Q: The target is a nonstructural protein from unclassified Microviridae: MTQRAVLAVFDSAVQAYGQPIFVAHVGAGVRSFQDEVQRPAQDNSLHMHSEDYHLSHIADYDEETGAFTVPREGVRVLIRGKDVPKKEHQA
The starting nanobody, numbered sequentially along its chain, is: QVQLVESGGGLVQPGGSLRLSCAASRSISLFDRVGWYRQAPGKERESVASHQGPSPAEYADSVKGRFTISRDNAKNTVYLQMNSLKPEDTAVYYCTTRDWRTGAESWGQGTQVTVSS

Co-folded model of the target and the binder:
Amino acid sequence: MTQRAVLAVFDSAVQAYGQPIFVAHVGAGVRSFQDEVQRPAQDNSLHMHSEDYHLSHIADYDEETGAFTVPREGVRVLIRGKDVPKKEHQA
Amino acid sequence: QVQLVESGGGLVQPGGSLRLSCAASRSISLFDRVGWYRQAPGKERESVASHQGPSPAEYADSVKGRFTISRDNAKNTVYLQMNSLKPEDTAVYYCTTRDWRTGAESWGQGTQVTVSS
Repeated sequence: MTQRAVLAVFDSAVQAYGQPIFVAHVGAGVRSFQDEVQRPAQDNSLHMHSEDYHLSHIADYDEETGAFTVPREGVRVLIRGKDVPKKEHQA
Repeated sequence: QVQLVESGGGLVQPGGSLRLSCAASRSISLFDRVGWYRQAPGKERESVASHQGPSPAEYADSVKGRFTISRDNAKNTVYLQMNSLKPEDTAVYYCTTRDWRTGAESWGQGTQVTVSS
């Protein structure tokens, strides 16, 4: 595999993305984002303030050439913190 | 600022095993990068293992198949399981984290691992 998806979490309270995260598949990033939103800790801002965050696909990276490219349809939201089910999908 | 404290080092015979622990002063996000470096006397520090939750763990070629990085988020602890130890693994081992928001890195003080007959 020569392409990696580049993801980043957007913090709407400060209007900025965090550090880029390189993944082989966007689904791994989505799962990790859901898990982090659902991880209870007072110092976990993704859990405590989930409504402020979303995960975006911001670029693709070619490991062979070193090139970054914009995703075909531009930077797009993969999942929003407010849409992650609370606590293991049950009441 | 995250404080990191390593433990579990010691003297072990070749072929033995050790588990290093790294206690963090705050919870470690799944998006933070965690890792282990080592430095043997007279050598440059080298990366041993690293992991960021969405991605598979990465290992130096010299330790693949013998070492496993893991973490326990409930205990704010990162581990390095070291099996089939060799004299070449003798070094000070350092735990590291990289904050997913800012990229800020934190390092522990190191723990000595000695593999000797």

A: All structures and binding effects here are computed, not measured, and could be mistaken.

Q: If the binder takes I to V at position 28 and F to W at position 31, both in CDR1, is it predicted to lose grip?

A: No, its predicted grip stays about the same, so the start remains the current lead. Residue 28 only grazes target R39 either way. W31 keeps F31's hydrophobic contacts with target V9, I21 and F33. It gives up E36 and L46 but reaches L55 and hydrogen-bonds to S32, apparently an even trade.

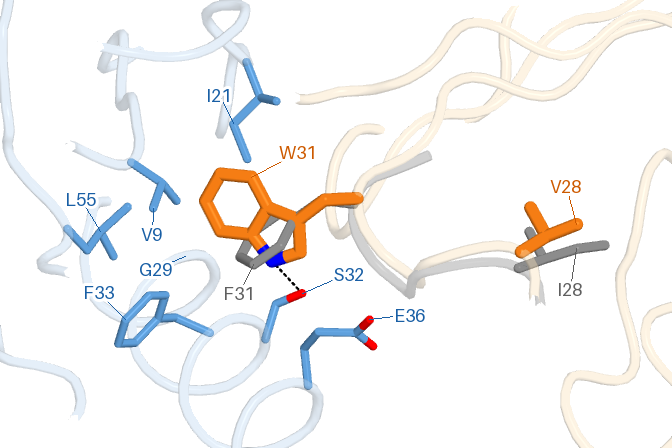
F31W and I28V near target V9, I21, S32 and F33, with old side chains gray, new ones orange and target residues blue. In every panel, a dashed line is a polar contact in that particular model; the text goes by what most predictions agree on, which may be fewer bonds.

Q: Can L to W at position 30 with R to P at position 33, also in CDR1, out-bind the current lead?

A: No, it is predicted to fall far short. L30 rests against target D35 and E36, its backbone hydrogen-bonded to E36, while R33 has no stable contact. The variant finds no reliable placement. Tryptophan's bulk or proline's rigidity could be responsible.

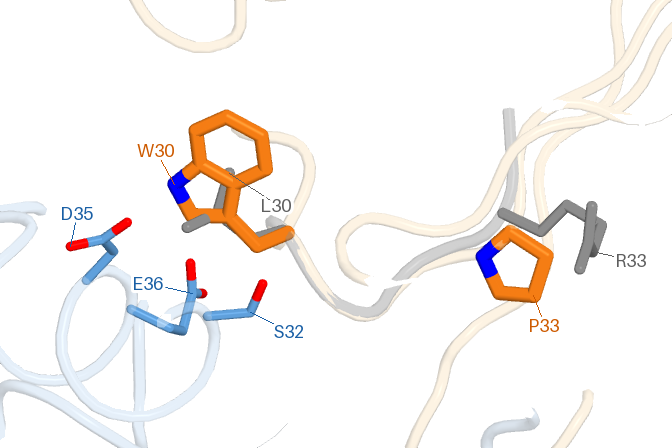
L30W and R33P with target S32, D35 and E36.

Q: Would L to W at position 30 alone be expected to bind less well?

A: Yes, less well. W30 keeps leucine's contacts with target D35 and E36, so these don't explain the loss. The milder drop suggests that proline adds harm in the previous design.

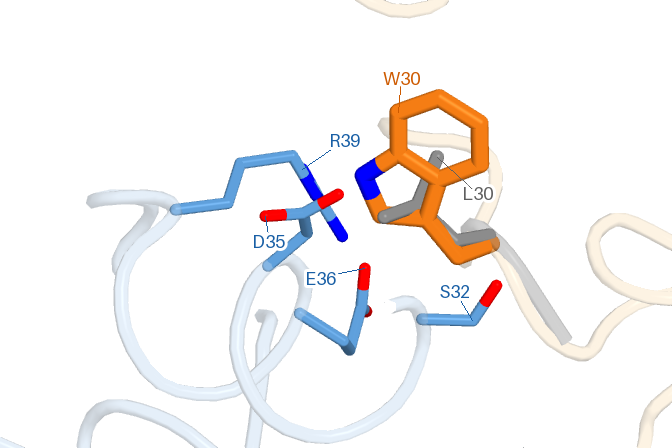
L30W beside target D35, E36 and R39.

Q: Up, down or flat: predicted binding after L to W at position 30 with T to S at position 102, in CDR3?

A: Down. W30 holds target E36 but loses D35, and residue 102 only brushes target Q19 before and after. The result resembles W30 alone, pointing to the tryptophan.

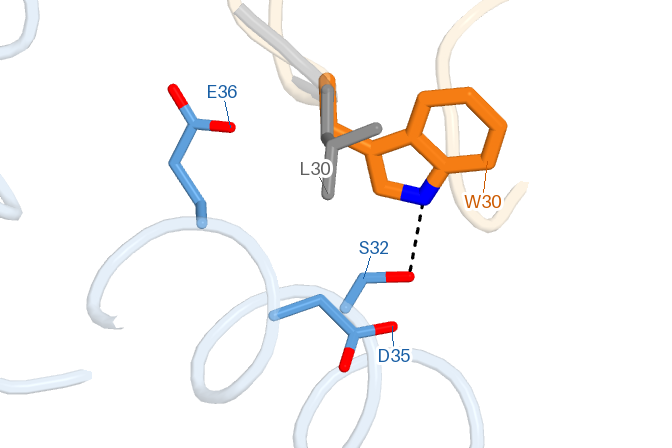
L30W beside target S32, D35 and E36.

Q: Does predicted binding rise after L to D at position 30?

A: No, it falls sharply, and the binder has no dependable pose. Aspartate puts a negative charge where leucine meets the target's acidic D35 and E36, so repulsion is a likely cause.

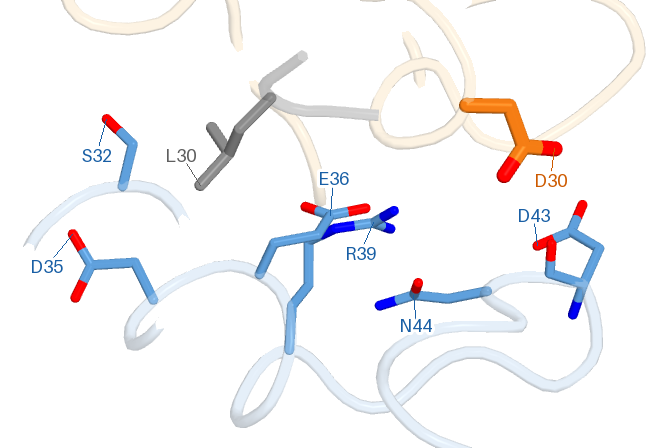
L30D overlaid on the earlier pose, near target D35 and E36.

Q: With I to D at position 28 and S to K at position 29, would the modelled grip loosen?

A: Yes, greatly. In the current lead, I28 skims target R39 and S29 hydrogen-bonds to target E36. The new charges look complementary to those partners, yet no convincing complex forms, and neither mutation can be singled out.

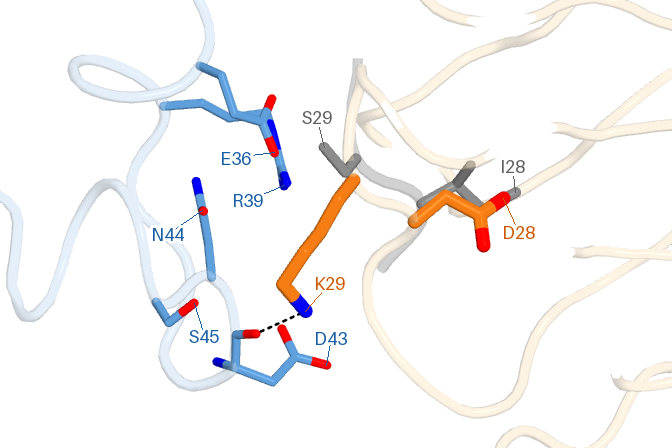
I28D and S29K near target E36, R39 and D43.

Q: Can S to N at position 29 with T to S at position 102 out-bind the current lead?

A: Yes, it is predicted to, and both mutations carry forward. N29 keeps the hydrogen bond to target E36 and also lies against it, while S102 still just brushes Q19. Binder P54 gains target A28, though L30 loses D35 and F31 loses E36. Asparagine's longer polar side chain may help, but it isn't tested alone.

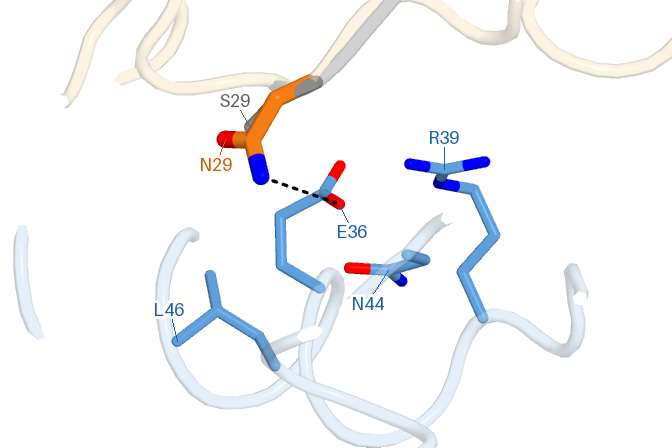
S29N with target E36, R39, N44 and L46.

Q: Would S to N at position 55, in CDR2, be expected to bind less well?

A: No, better, and it becomes the current lead. N55 preserves serine's hydrogen bond to the backbone of target F22 and adds contact with V23, while binder L30 regains target D35. The larger amide plausibly fits this strand more snugly.

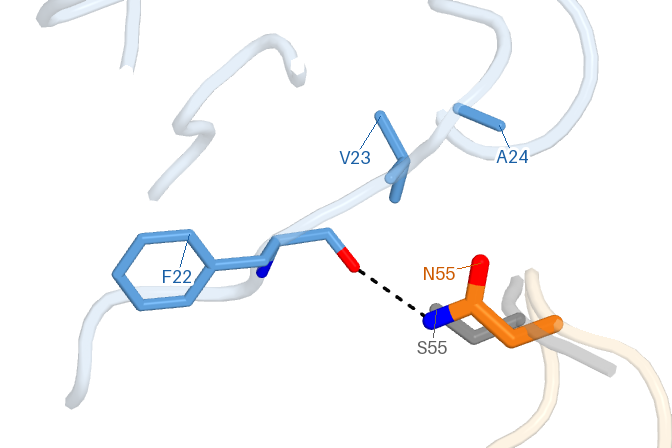
S55N beside target F22, V23 and A24.

Q: Up, down or flat: predicted binding after L to Y at position 30 with R to S at position 98, in CDR3?

A: Far down. Y30 keeps target S32 and E36 but loses D35. S98 gives up arginine's light touch on target Q19, and binder W100 loses target G18. Another ring may fit poorly at 30, though either mutation could contribute.

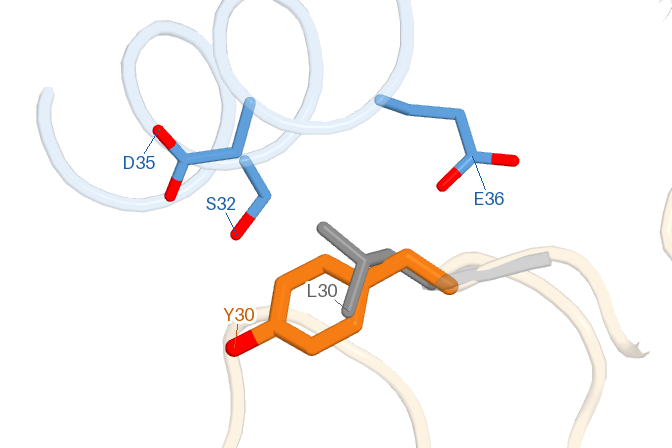
L30Y beside target S32, D35 and E36.

Q: Does predicted binding rise after S to H at position 27, in CDR1, with Q to K at position 52, in CDR2?

A: No, it falls steeply. S27 hydrogen-bonds to target R39 and D43. H27 loses the side-chain bond to D43 but adds one to E36 and touches N44. K52 drops glutamine's faint contact with target I21, and binder P54 shifts from target A28 and S32 to I21. The new contacts may come at the cost of CDR2's fit.

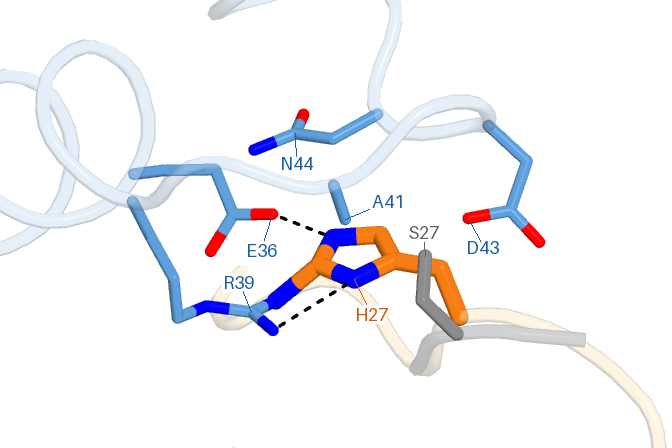
S27H among target E36, R39, D43 and N44.

Q: With R to D at position 26, in CDR1, and L to D at position 30, would the modelled grip loosen?

A: Yes, severely, with no reliable pose. R26 sits lightly against target D43, so both aspartates would face acidic residues. D30 alone already produces such a loss, leaving D26's share unknown.

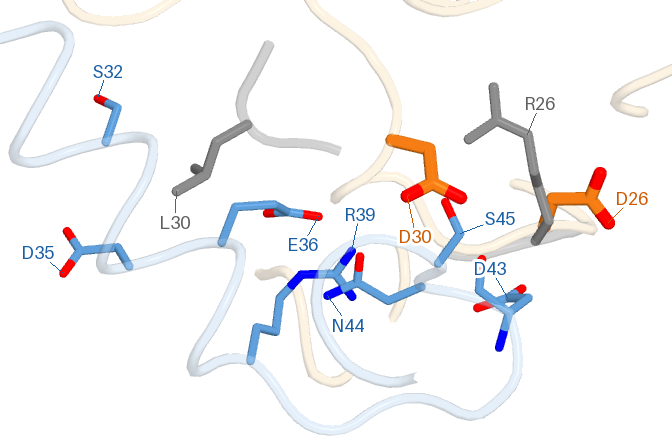
R26D and L30D overlaid on the earlier pose, near target D35, E36 and D43.

Q: Can I to S at position 28 with R to K at position 101, in CDR3, out-bind the current lead?

A: No, it is predicted to fall short. Residue 28 gains a backbone hydrogen bond to target R39. K101 keeps arginine's salt bridge to target D11 and hydrogen bond to Y53, but the backbone bond to Q19 goes. Charge alone may not replace arginine's shape, though S28 could share the blame.

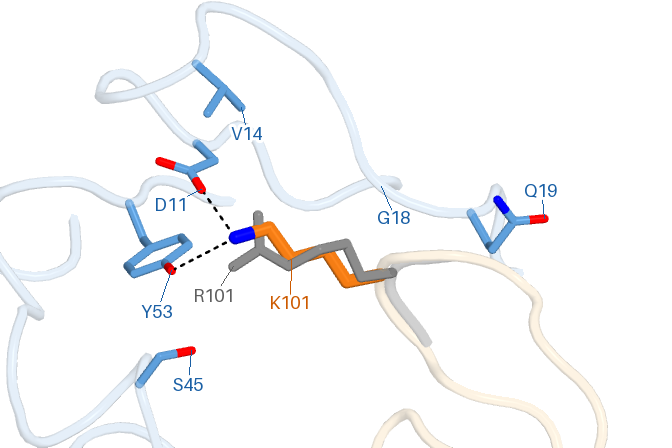
R101K with target D11, Q19 and Y53.

Q: Would G to R at position 53, in CDR2, with S to R at position 102 be expected to bind less well?

A: No, about as well, so the current lead stands. Where glycine hardly reaches target S32, R53 hydrogen-bonds to it and forms a salt bridge with D35. R102 still only grazes target Q19. Binder L30 and P54 both lose target S32, and P54 loses G29, perhaps cancelling the gain.

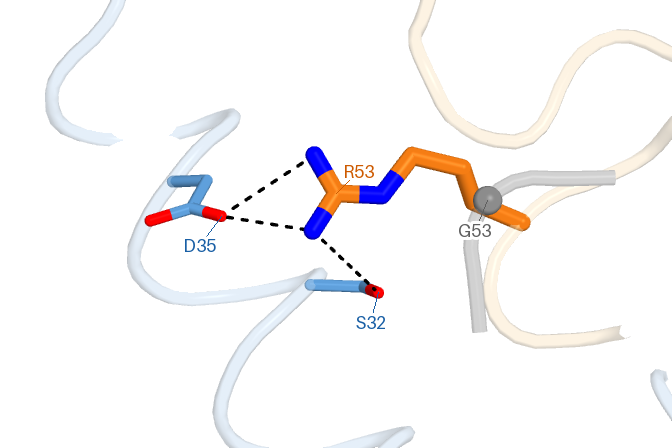
G53R beside target S32 and D35.

Q: Up, down or flat: predicted binding after R to G at position 101?

A: Far down. The salt bridge to target D11 and the hydrogen bonds to Q19 and Y53 vanish, leaving faint contact with G18 and Q19. This lone mutation suggests that the arginine is an anchor.

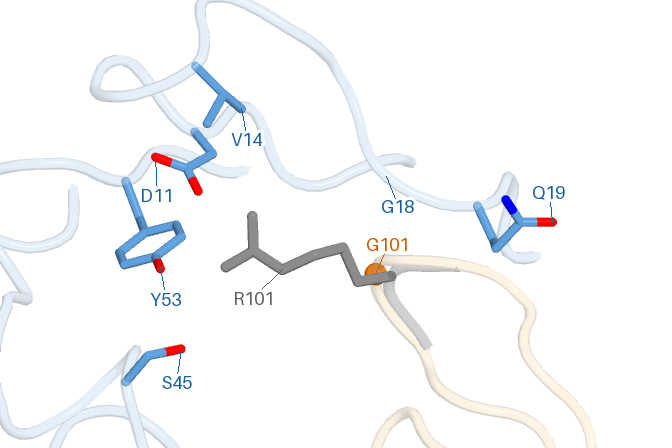
R101G with target D11, G18, Q19 and Y53.

Q: Does predicted binding rise after W to N at position 100, in CDR3?

A: No, it falls heavily. W100 nestles against target V9, G18, L46 and Y53. N100 loses all four, although it keeps the backbone bond to Q19, adds another hydrogen bond there and touches I21. A small polar group apparently cannot replace a broad ring on this largely hydrophobic patch.

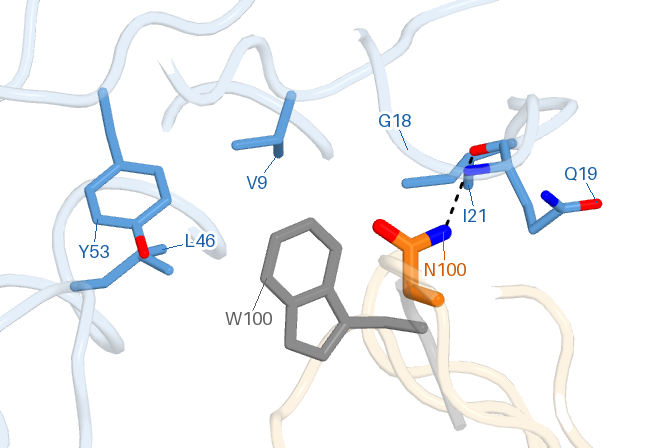
W100N among target V9, Q19, I21, L46 and Y53.

Q: With L to Y at position 30 and F to M at position 31, would the modelled grip loosen?

A: Yes, drastically, and no trustworthy pose emerges. In the current lead, L30 and F31 together cover the target helix from S32 to E36, with F31 reaching V9 and I21. Flexible methionine may fill that space poorly, but the other Y30 design also fares badly.

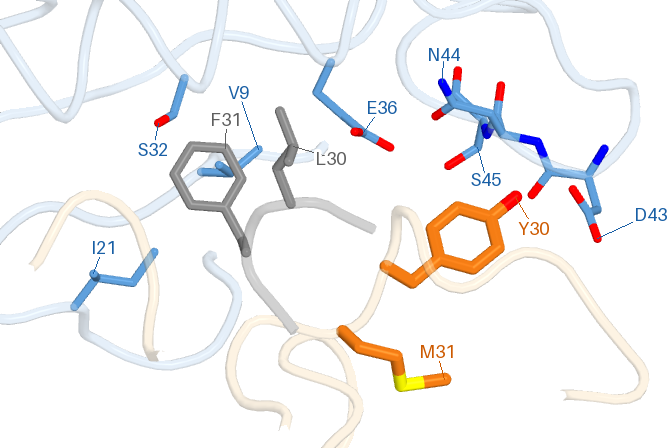
L30Y and F31M overlaid on the earlier pose, near target V9, I21, S32 and E36.

Q: Can G to H at position 53 with A to P at position 57, both in CDR2, out-bind the current lead?

A: Yes, it is predicted to, and both are kept. H53 adds only a glancing touch on target I21 to glycine's on S32, and residue 57 has no lasting contact either way. Binder L30 and P54 lose target S32, and N55 loses V23. The contacts don't explain the gain, though a stiffer loop might.

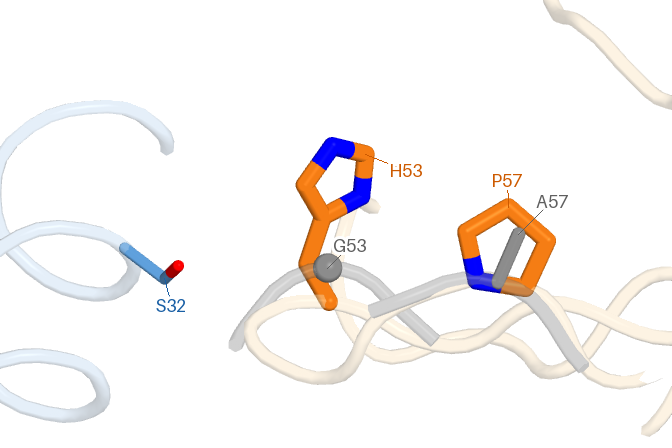
G53H and A57P with target S32.

Q: Which design is best overall?

A: That last one, which is predicted to bind far better than the start, with a confidently modelled interface. It carries S29N, G53H, S55N, A57P and T102S: QVQLVESGGGLVQPGGSLRLSCAASRSINLFDRVGWYRQAPGKERESVASHQHPNPPEYADSVKGRFTISRDNAKNTVYLQMNSLKPEDTAVYYCTTRDWRSGAESWGQGTQVTVSS

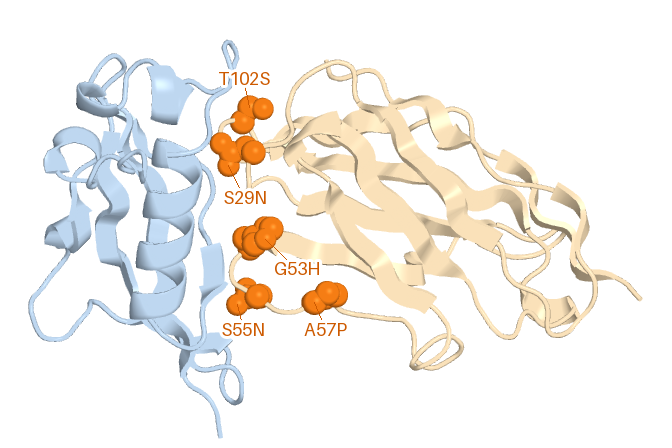
The final complex, target pale blue and binder pale orange, with side chains that differ from the start as orange spheres.

Q: What does this target want from a binder?

A: In CDR3, the predictions favor a large aromatic, W100, against target V9, L46 and Y53, and an arginine, R101, paired with target D11. In CDR1, they favor leucine at 30 against the target helix and an aromatic at 31 against target V9, I21 and F33. Small polar residues supply hydrogen bonds around these: S27 to target R39 and D43, N29 to E36, and N55 to the F22 backbone. P54 rests against target V23 and A28, while H53 and P57 are favored as a pair.

The predictions disfavor acids or bulky rings at 30 and small replacements at 100 or 101. Extra hydrogen bonds or salt bridges are not enough on their own, and seem to offer little when existing packing is lost.